# Designing a minibinder for a Nibrella sigma factor

The target is a sigma-70 family RNA polymerase sigma factor from Nibrella.

Target sequence: MNSIKLPSEEICLPFQGNEPAFYQALLAEQRQAFNCLYLRVHNQFIPLACQKGGSYDEALDVLNDCLAIFLHKIRTGEFVFQADTRITSYLYRVCYNQWHNYIDKRQQRKEVSLDLNRPTSDKDDNDDDVYDDTISLLPDEQYDEQERLEWVTRLKKAISQLREDCQNMLHWFYVEELPLREIAARLGMTEDSAAVKRFKCAKYLRERYLKA

Starting binder: MSKKKKKEKKKKIEELMEKLSPEDKELFEELYEALKELNENPTQENANKLFEALIKVDEPDDGYKGSPMSQVTDIVDSIILKTAPGFDDDDDDD

The two are predicted to dock like this:
Amino acid sequence: MNSIKLPSEEICLPFQGNEPAFYQALLAEQRQAFNCLYLRVHNQFIPLACQKGGSYDEALDVLNDCLAIFLHKIRTGEFVFQADTRITSYLYRVCYNQWHNYIDKRQQRKEVSLDLNRPTSDKDDNDDDVYDDTISLLPDEQYDEQERLEWVTRLKKAISQLREDCQNMLHWFYVEELPLREIAARLGMTEDSAAVKRFKCAKYLRERYLKA
Amino acid sequence: MSKKKKKEKKKKIEELMEKLSPEDKELFEELYEALKELNENPTQENANKLFEALIKVDEPDDGYKGSPMSQVTDIVDSIILKTAPGFDDDDDDD
Repeated sequence: MNSIKLPSEEICLPFQGNEPAFYQALLAEQRQAFNCLYLRVHNQFIPLACQKGGSYDEALDVLNDCLAIFLHKIRTGEFVFQADTRITSYLYRVCYNQWHNYIDKRQQRKEVSLDLNRPTSDKDDNDDDVYDDTISLLPDEQYDEQERLEWVTRLKKAISQLREDCQNMLHWFYVEELPLREIAARLGMTEDSAAVKRFKCAKYLRERYLKA
Repeated sequence: MSKKKKKEKKKKIEELMEKLSPEDKELFEELYEALKELNENPTQENANKLFEALIKVDEPDDGYKGSPMSQVTDIVDSIILKTAPGFDDDDDDD
């Protein structure tokens, strides 16, 4: 029984401080490297995209498109890895640019006049400077890393306190994105029972998180 | 990833939102605002607001036929769970 536990930042430990190893693992199509890349970009990009007035589904579509294109460029050798390359920051910036373009197009078509962006002081000054901040560390430094780690650590603890079948259910359905019929087969139950279990496992997670 | 797939997801979400009861629309807005606050300021207090909103979601009546609100919370749960990678290879394999 290879129970699946939701990953922690520890899936990225083999690559911490070693960008060449991270790149080589992505080239070798190692699952742990793909999961690490997804986790890092998702954690930075999705909250920002939702903050800027997009829906979760729109943000996921942009992320998945960018990731698929990037992984394809790695497979074909089209992506050039250099000594100063920061893979997560590169992909985040690509996602952010695509998101910005998407929101601009959506604003011109449908919404007309709603404030899609919050004004900053002197709002016409900063758009170019934000992109001109070419230091790839900007996306990684925009978040309070200490506070993000605290709530994420609490979430990981709550997940680890779930029964193993719930940890497997949540991982297979939400992280691996397996269809319920396949999960049901793995658990030896009907698809309807798996749907019930998925909802209950998510509820148990919420209870554990709030209790912890 | 296909642009047609994106358009179909947007339509699905819009269809789901139109099917929400007034109470579920209020809960959806509470969830969305909590996500925005957590994204802007990722504190435990703001994460608590998100989980407190999520716990209010009632269990669907009839065998989990994918009610509109259940599908909304699936999206939120996906965001949450993909921020906390599993230990699937580290904890149970050996």

Every structure and outcome here is a computed prediction, untested by experiment.

## Trial 1

If we swap in I75V/I80F, does the binder hold the target any differently? Yes, its predicted hold is far weaker than that of the starting design, our first reference.

The binder's Ile80 rests against target Leu155, while its Ile75 makes no lasting contact. The variant cannot be placed reliably. A rigid ring may fit poorly beside the leucine, or the smaller valine may loosen the binder's own fold.

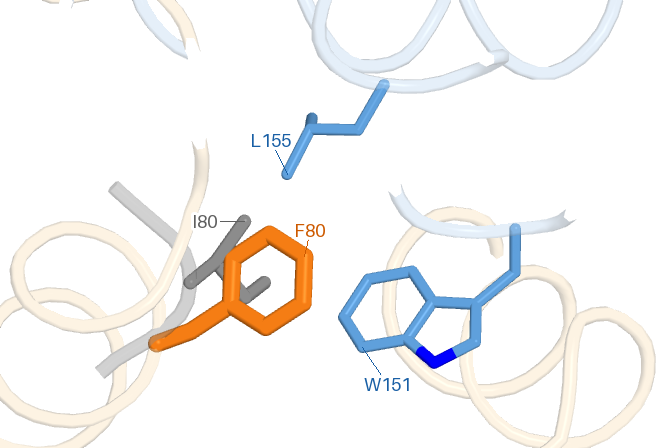
I80F near target Trp151 and Leu155, with the old side chain gray, the new one orange and target residues blue. Throughout, dashed lines are the polar contacts of just the one model drawn; the description keeps to bonds found in a majority of the models.

## Trial 2

Is complex formation favoured or disfavoured by E40Q/S78V? Strongly disfavoured, the model predicts.

The binder's Glu40 only grazes target Arg118, as its Ser78 does target Tyr174. The replacements remove a charge and a hydroxyl, and no dependable complex emerges. Such faint contacts do not explain the loss.

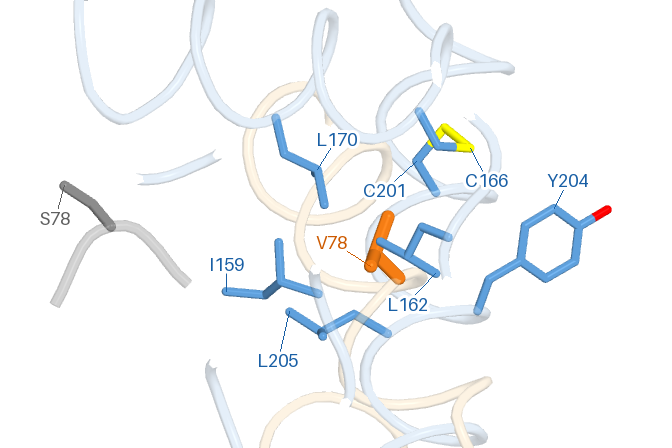
S78V with target residues including Ile159, Leu170 and Leu205.

## Trial 3

What does K6E/D74P do to affinity? It lowers the predicted affinity.

Binder position 6 stays off the interface. The binder's Asp74, however, hydrogen-bonds to target Tyr174 and forms a salt bridge with target Arg198, and proline merely brushes both. The binder moves, gaining a salt bridge from its Asp58 to target Arg206 but losing contacts with target Phe199 and Glu207. Proline lacks a polar side chain and can strain a helix, making it the likelier cause.

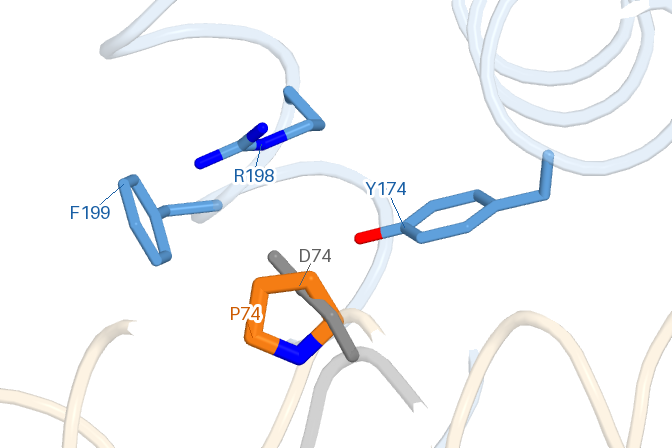
D74P with target Tyr174, Arg198 and Phe199.

## Trial 4

Does the E52M/I79V variant outperform the reference in binding? No, it is predicted to fall far short.

The binder's Glu52 lies against target Leu210, and its Ile79 has no regular partner on the target. Methionine might seem a good neighbour for leucine, yet the model finds no convincing arrangement. The contacts leave the cause open.

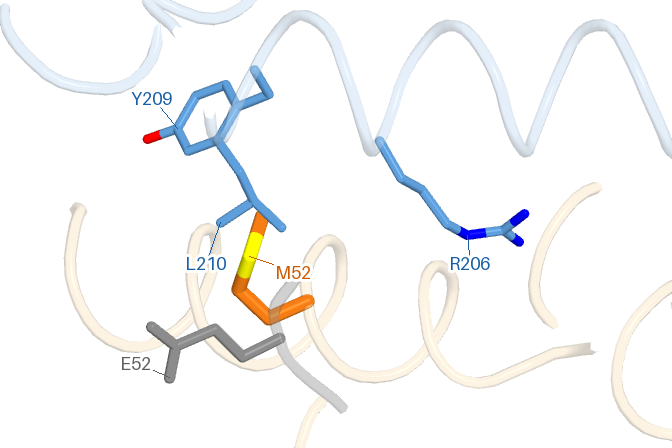
E52M with target Arg206, Tyr209 and Leu210.

## Trial 5

Would Y64N/T83I help or hurt the interaction? Neither, really: predicted binding is about level, and the reference stays.

The binder's Tyr64 covers target Ala195, Val196 and Phe199, which asparagine lets go. Meanwhile, isoleucine at binder position 83 settles against target Trp151, a ring that threonine only skimmed. Hydrogen bonds also rearrange as the binder moves. One hydrophobic contact may compensate for another, or neither may matter much.

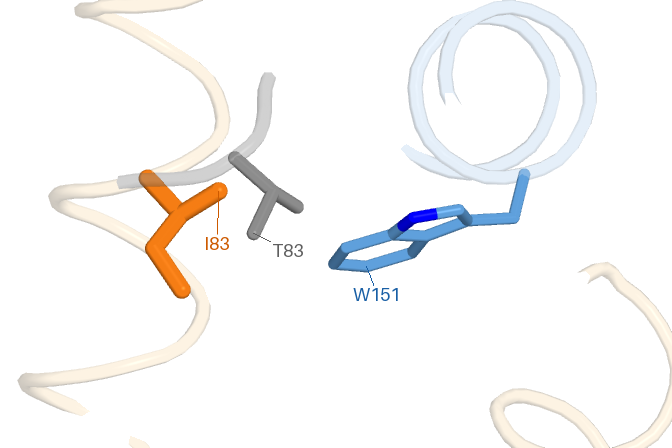
T83I beside target Trp151.

## Trial 6

Is binding lost with E40D/L54V? Yes, predicted binding declines sharply.

Both side chains get shorter. Binder position 40 gives up its faint contact with target Arg118, and valine at 54 still meets target Arg206, as leucine did, but the binder sits in a different orientation. Valine suits helices less well than leucine, which may contribute.

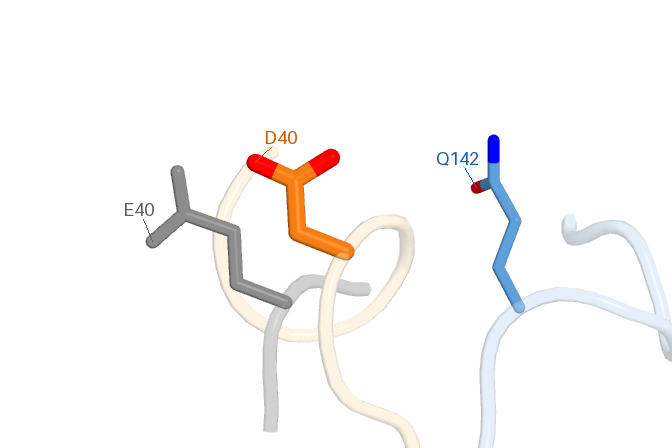
E40D with target Gln142.

## Trial 7

Does swapping in Y32R/A84R change the binder's hold? Yes, the modelled hold weakens greatly.

The binder's Tyr32 is off the interface, whereas its small Ala84 nestles against target Leu155. The variant has no trustworthy placement. A long, charged arginine plausibly fits badly in that hydrophobic spot, though losing the tyrosine could also unsettle the fold.

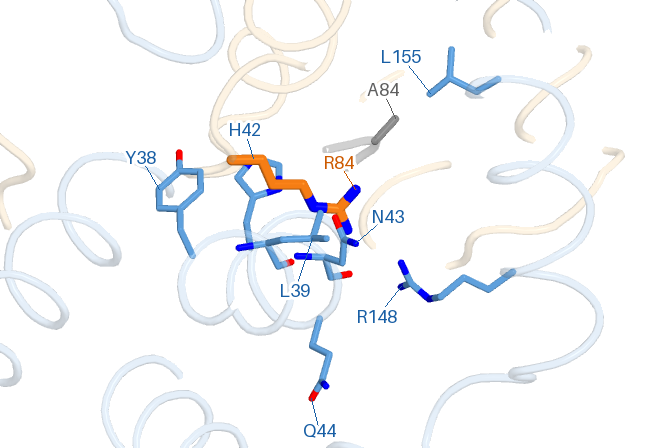
A84R with target residues including Arg148 and Leu155.

## Trial 8

Is complex formation favoured by F51Y/S78T? No, it is heavily disfavoured in the prediction.

The binder's Phe51 sits among target Arg206, Tyr209 and Leu210. Tyrosine keeps those neighbours and adds Leu155, while threonine at binder position 78 meets target Glu177 instead of Tyr174. The binder docks differently, however. Tyrosine's hydroxyl may be unwelcome in these largely nonpolar surroundings, or threonine's branch may need more room than serine.

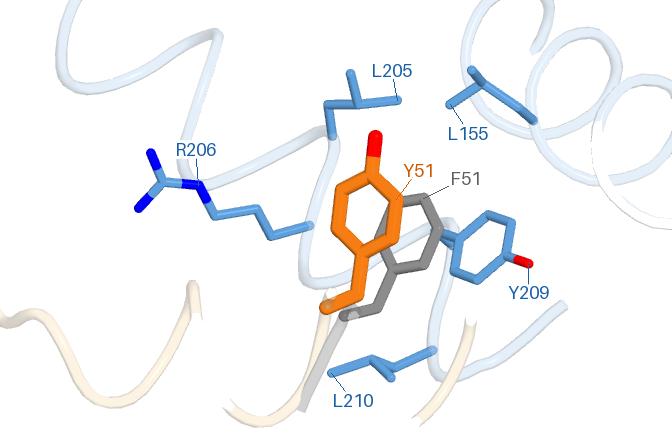
F51Y with target Leu155, Arg206, Tyr209 and Leu210.

## Trial 9

What does E40L/F51V do to affinity? The computed affinity drops steeply.

No reliable complex forms in the model. The binder's Glu40 had only a marginal contact with target Arg118, so suspicion falls more on position 51. Valine is probably too short to fill the ring's place among target Arg206, Tyr209 and Leu210.

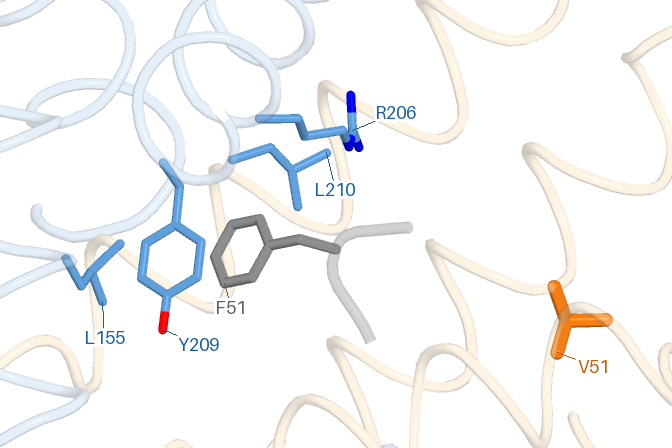
F51V with target Leu155, Arg206, Tyr209 and Leu210.

## Trial 10

Is it fair to say that I13H/F51V binds better than the reference? No, it is expected to bind far worse.

The binder's Ile13 has no persistent target contact, and again the variant cannot be positioned with confidence. Seeing this with a different companion strengthens the inference that binder position 51 needs its ring, although F51V is never tested alone.

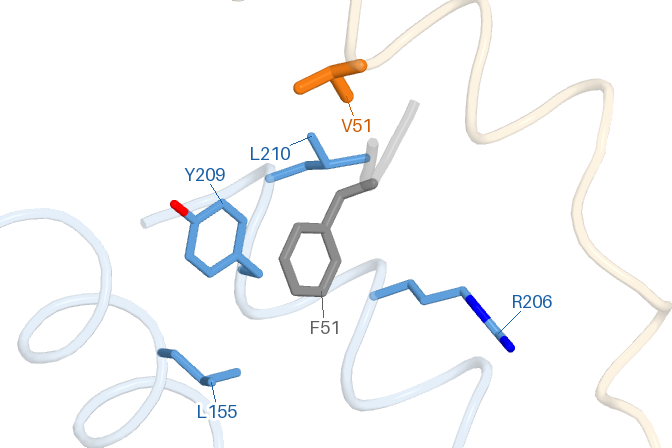
F51V amid target Leu155, Arg206, Tyr209 and Leu210.

## Trial 11

Would L38T/L81V help or hurt? They are predicted to hurt badly.

The binder's Leu38 leans on target Trp151, and its Leu81 on target Ile159 and Tyr174. With the shorter, branched replacements, no credible complex appears. Either may withdraw hydrophobic bulk that the interface needs.

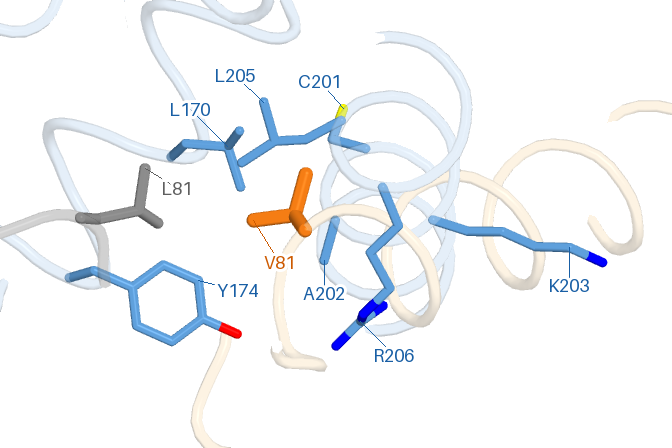
L81V with target residues including Leu170, Tyr174 and Leu205.

## Trial 12

Is binding lost with D77T/P85E? No, predicted binding improves, and this variant becomes the reference.

At binder position 77, threonine keeps aspartate's contact with target Tyr174 but gives up its salt bridge to target Arg206. The binder's Pro85 hardly reached target Lys156, whereas glutamate hydrogen-bonds to target His171 and lies against Val175. A shift also brings the binder's Phe51 onto target Leu155. Removing proline may steady the helix while the new contacts offset the lost bridge, but neither replacement can be credited separately.

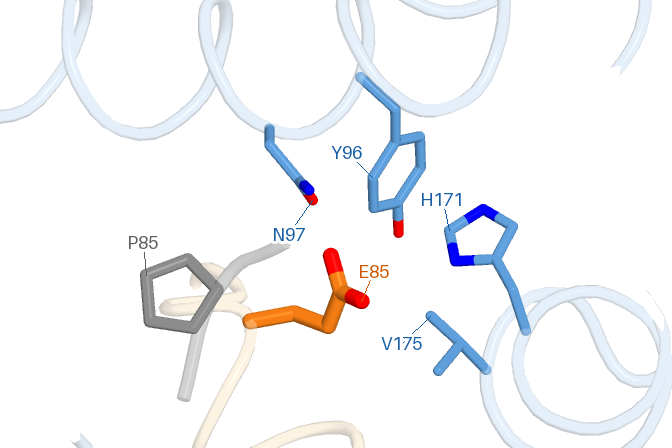
P85E with target Tyr96, Asn97, His171 and Val175.

## Trial 13

If we now swap in F51Y/D74I, does the binder hold on differently? Yes, its predicted hold is weaker than the new reference's.

Tyrosine at binder position 51 loses phenylalanine's contact with target Leu155. Isoleucine at 74 touches target Phe173, Tyr174 and Arg198, but cannot make aspartate's hydrogen bond or salt bridge. The binder's Glu59 picks up a bridge to Arg198, apparently without making up the difference. Both changes echo earlier losses, and either could be responsible.

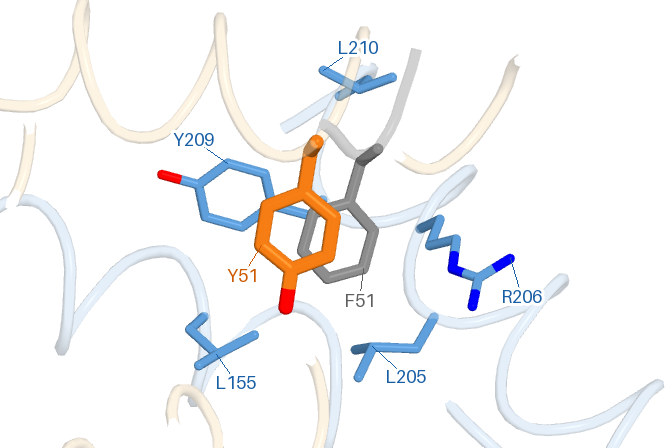
F51Y with target Leu155, Leu205, Arg206, Tyr209 and Leu210.

## Trial 14

Is complex formation favoured or disfavoured by E45Y/K65E? Neither: the prediction is essentially unchanged, and the reference is kept.

Neither binder position engages the target consistently, before or after. The binder's Gln44 loses hydrogen bonds to target Tyr209 and the Trp151 backbone, which suggests that they are dispensable.

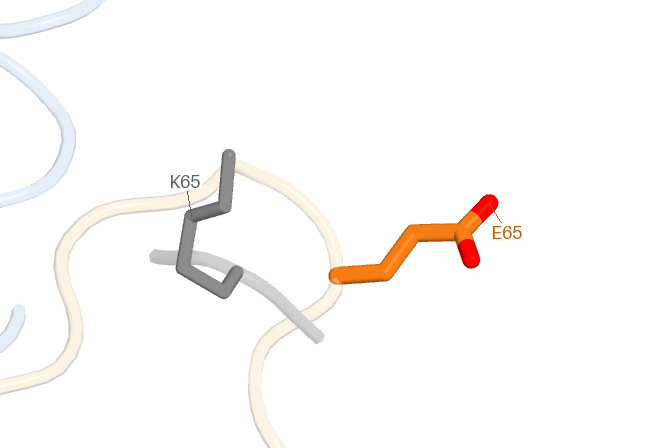
K65E, with no target residue near enough to be drawn.

## Trial 15

What does L38F/D74N do to affinity? It raises the predicted affinity, and both replacements join D77T/P85E in the reference.

Phenylalanine at binder position 38 keeps leucine's contact with target Trp151, offering it a broader, aromatic face. Asparagine at 74 retains the hydrogen bond to target Tyr174, trades the Arg198 salt bridge for a hydrogen bond, and also touches Phe173. The binder's Pro42 now meets Trp151 too, and its Asn48 hydrogen-bonds to target Tyr209. Set beside proline and isoleucine, asparagine suggests that hydrogen bonding matters more than charge at 74, though the gain belongs to the pair.

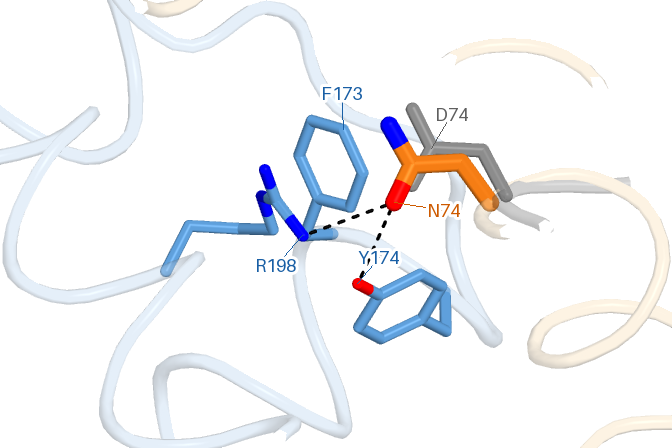
D74N with target Phe173, Tyr174 and Arg198.

## Trial 16

Does A47K/F51W outperform the reference? No, its predicted binding is far poorer.

Both side chains grow. Lysine at binder position 47 adds target Tyr209 to alanine's contact with Trp151, and tryptophan at 51 adds target Leu205 to phenylalanine's neighbours. Yet the binder is displaced, losing its Pro42 contacts with Trp151 and its Asn48 hydrogen bond to Tyr209. The extra bulk probably crowds a site that was already filled.

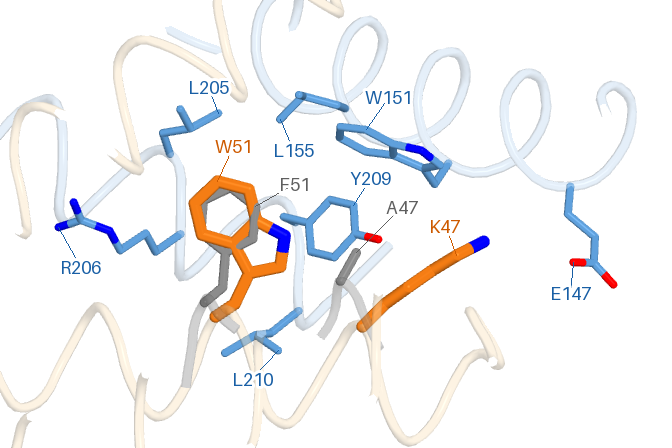
A47K/F51W with target residues including Trp151, Leu155, Leu205 and Tyr209.

## What this target wants

The best design is that of trial 15, carrying L38F/D74N/D77T/P85E. It is predicted to bind far better than the starting binder, through a confidently modelled interface.

Final binder: MSKKKKKEKKKKIEELMEKLSPEDKELFEELYEALKEFNENPTQENANKLFEALIKVDEPDDGYKGSPMSQVTNIVTSIILKTAEGFDDDDDDD

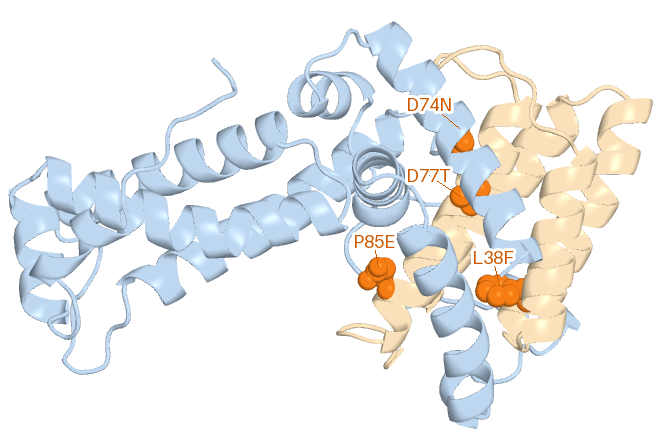
The final complex, with the target pale blue, the binder pale orange and the side chains that differ from the start as orange spheres.

Because replacements always came in pairs, preferences at single positions remain inferences. The predictions favour a closely fitted hydrophobic centre. Binder position 51 does best as phenylalanine, among target Leu155, Arg206, Tyr209 and Leu210. Target Trp151 suits a large nonpolar residue at binder position 38, with compact alanines at 47 and 84. The binder's Leu81, against target Leu155 and Tyr174, and its Leu54, against Arg206, appear worth keeping.

Around target Tyr174, the predictions favour a hydrogen-bonding side chain at binder position 74 that also reaches target Arg198, with asparagine in the best design. The binder's Thr77 and Ser78 lie against that tyrosine, and its Glu85 against target Val175. Salt bridges flank the centre, linking binder Glu59 to target Arg198 and Arg206, and binder Lys82 to target Glu177.

The predictions argue against shrinking, enlarging or adding a hydroxyl to the binder's Phe51, shortening its interface leucines, putting long charged residues at 47 or 84, or removing hydrogen bonding at 74. Variants altering the binder's Glu40, Glu52, Ser78 or Ile80 also fare poorly, for less certain reasons, while positions 45 and 65 appear tolerant.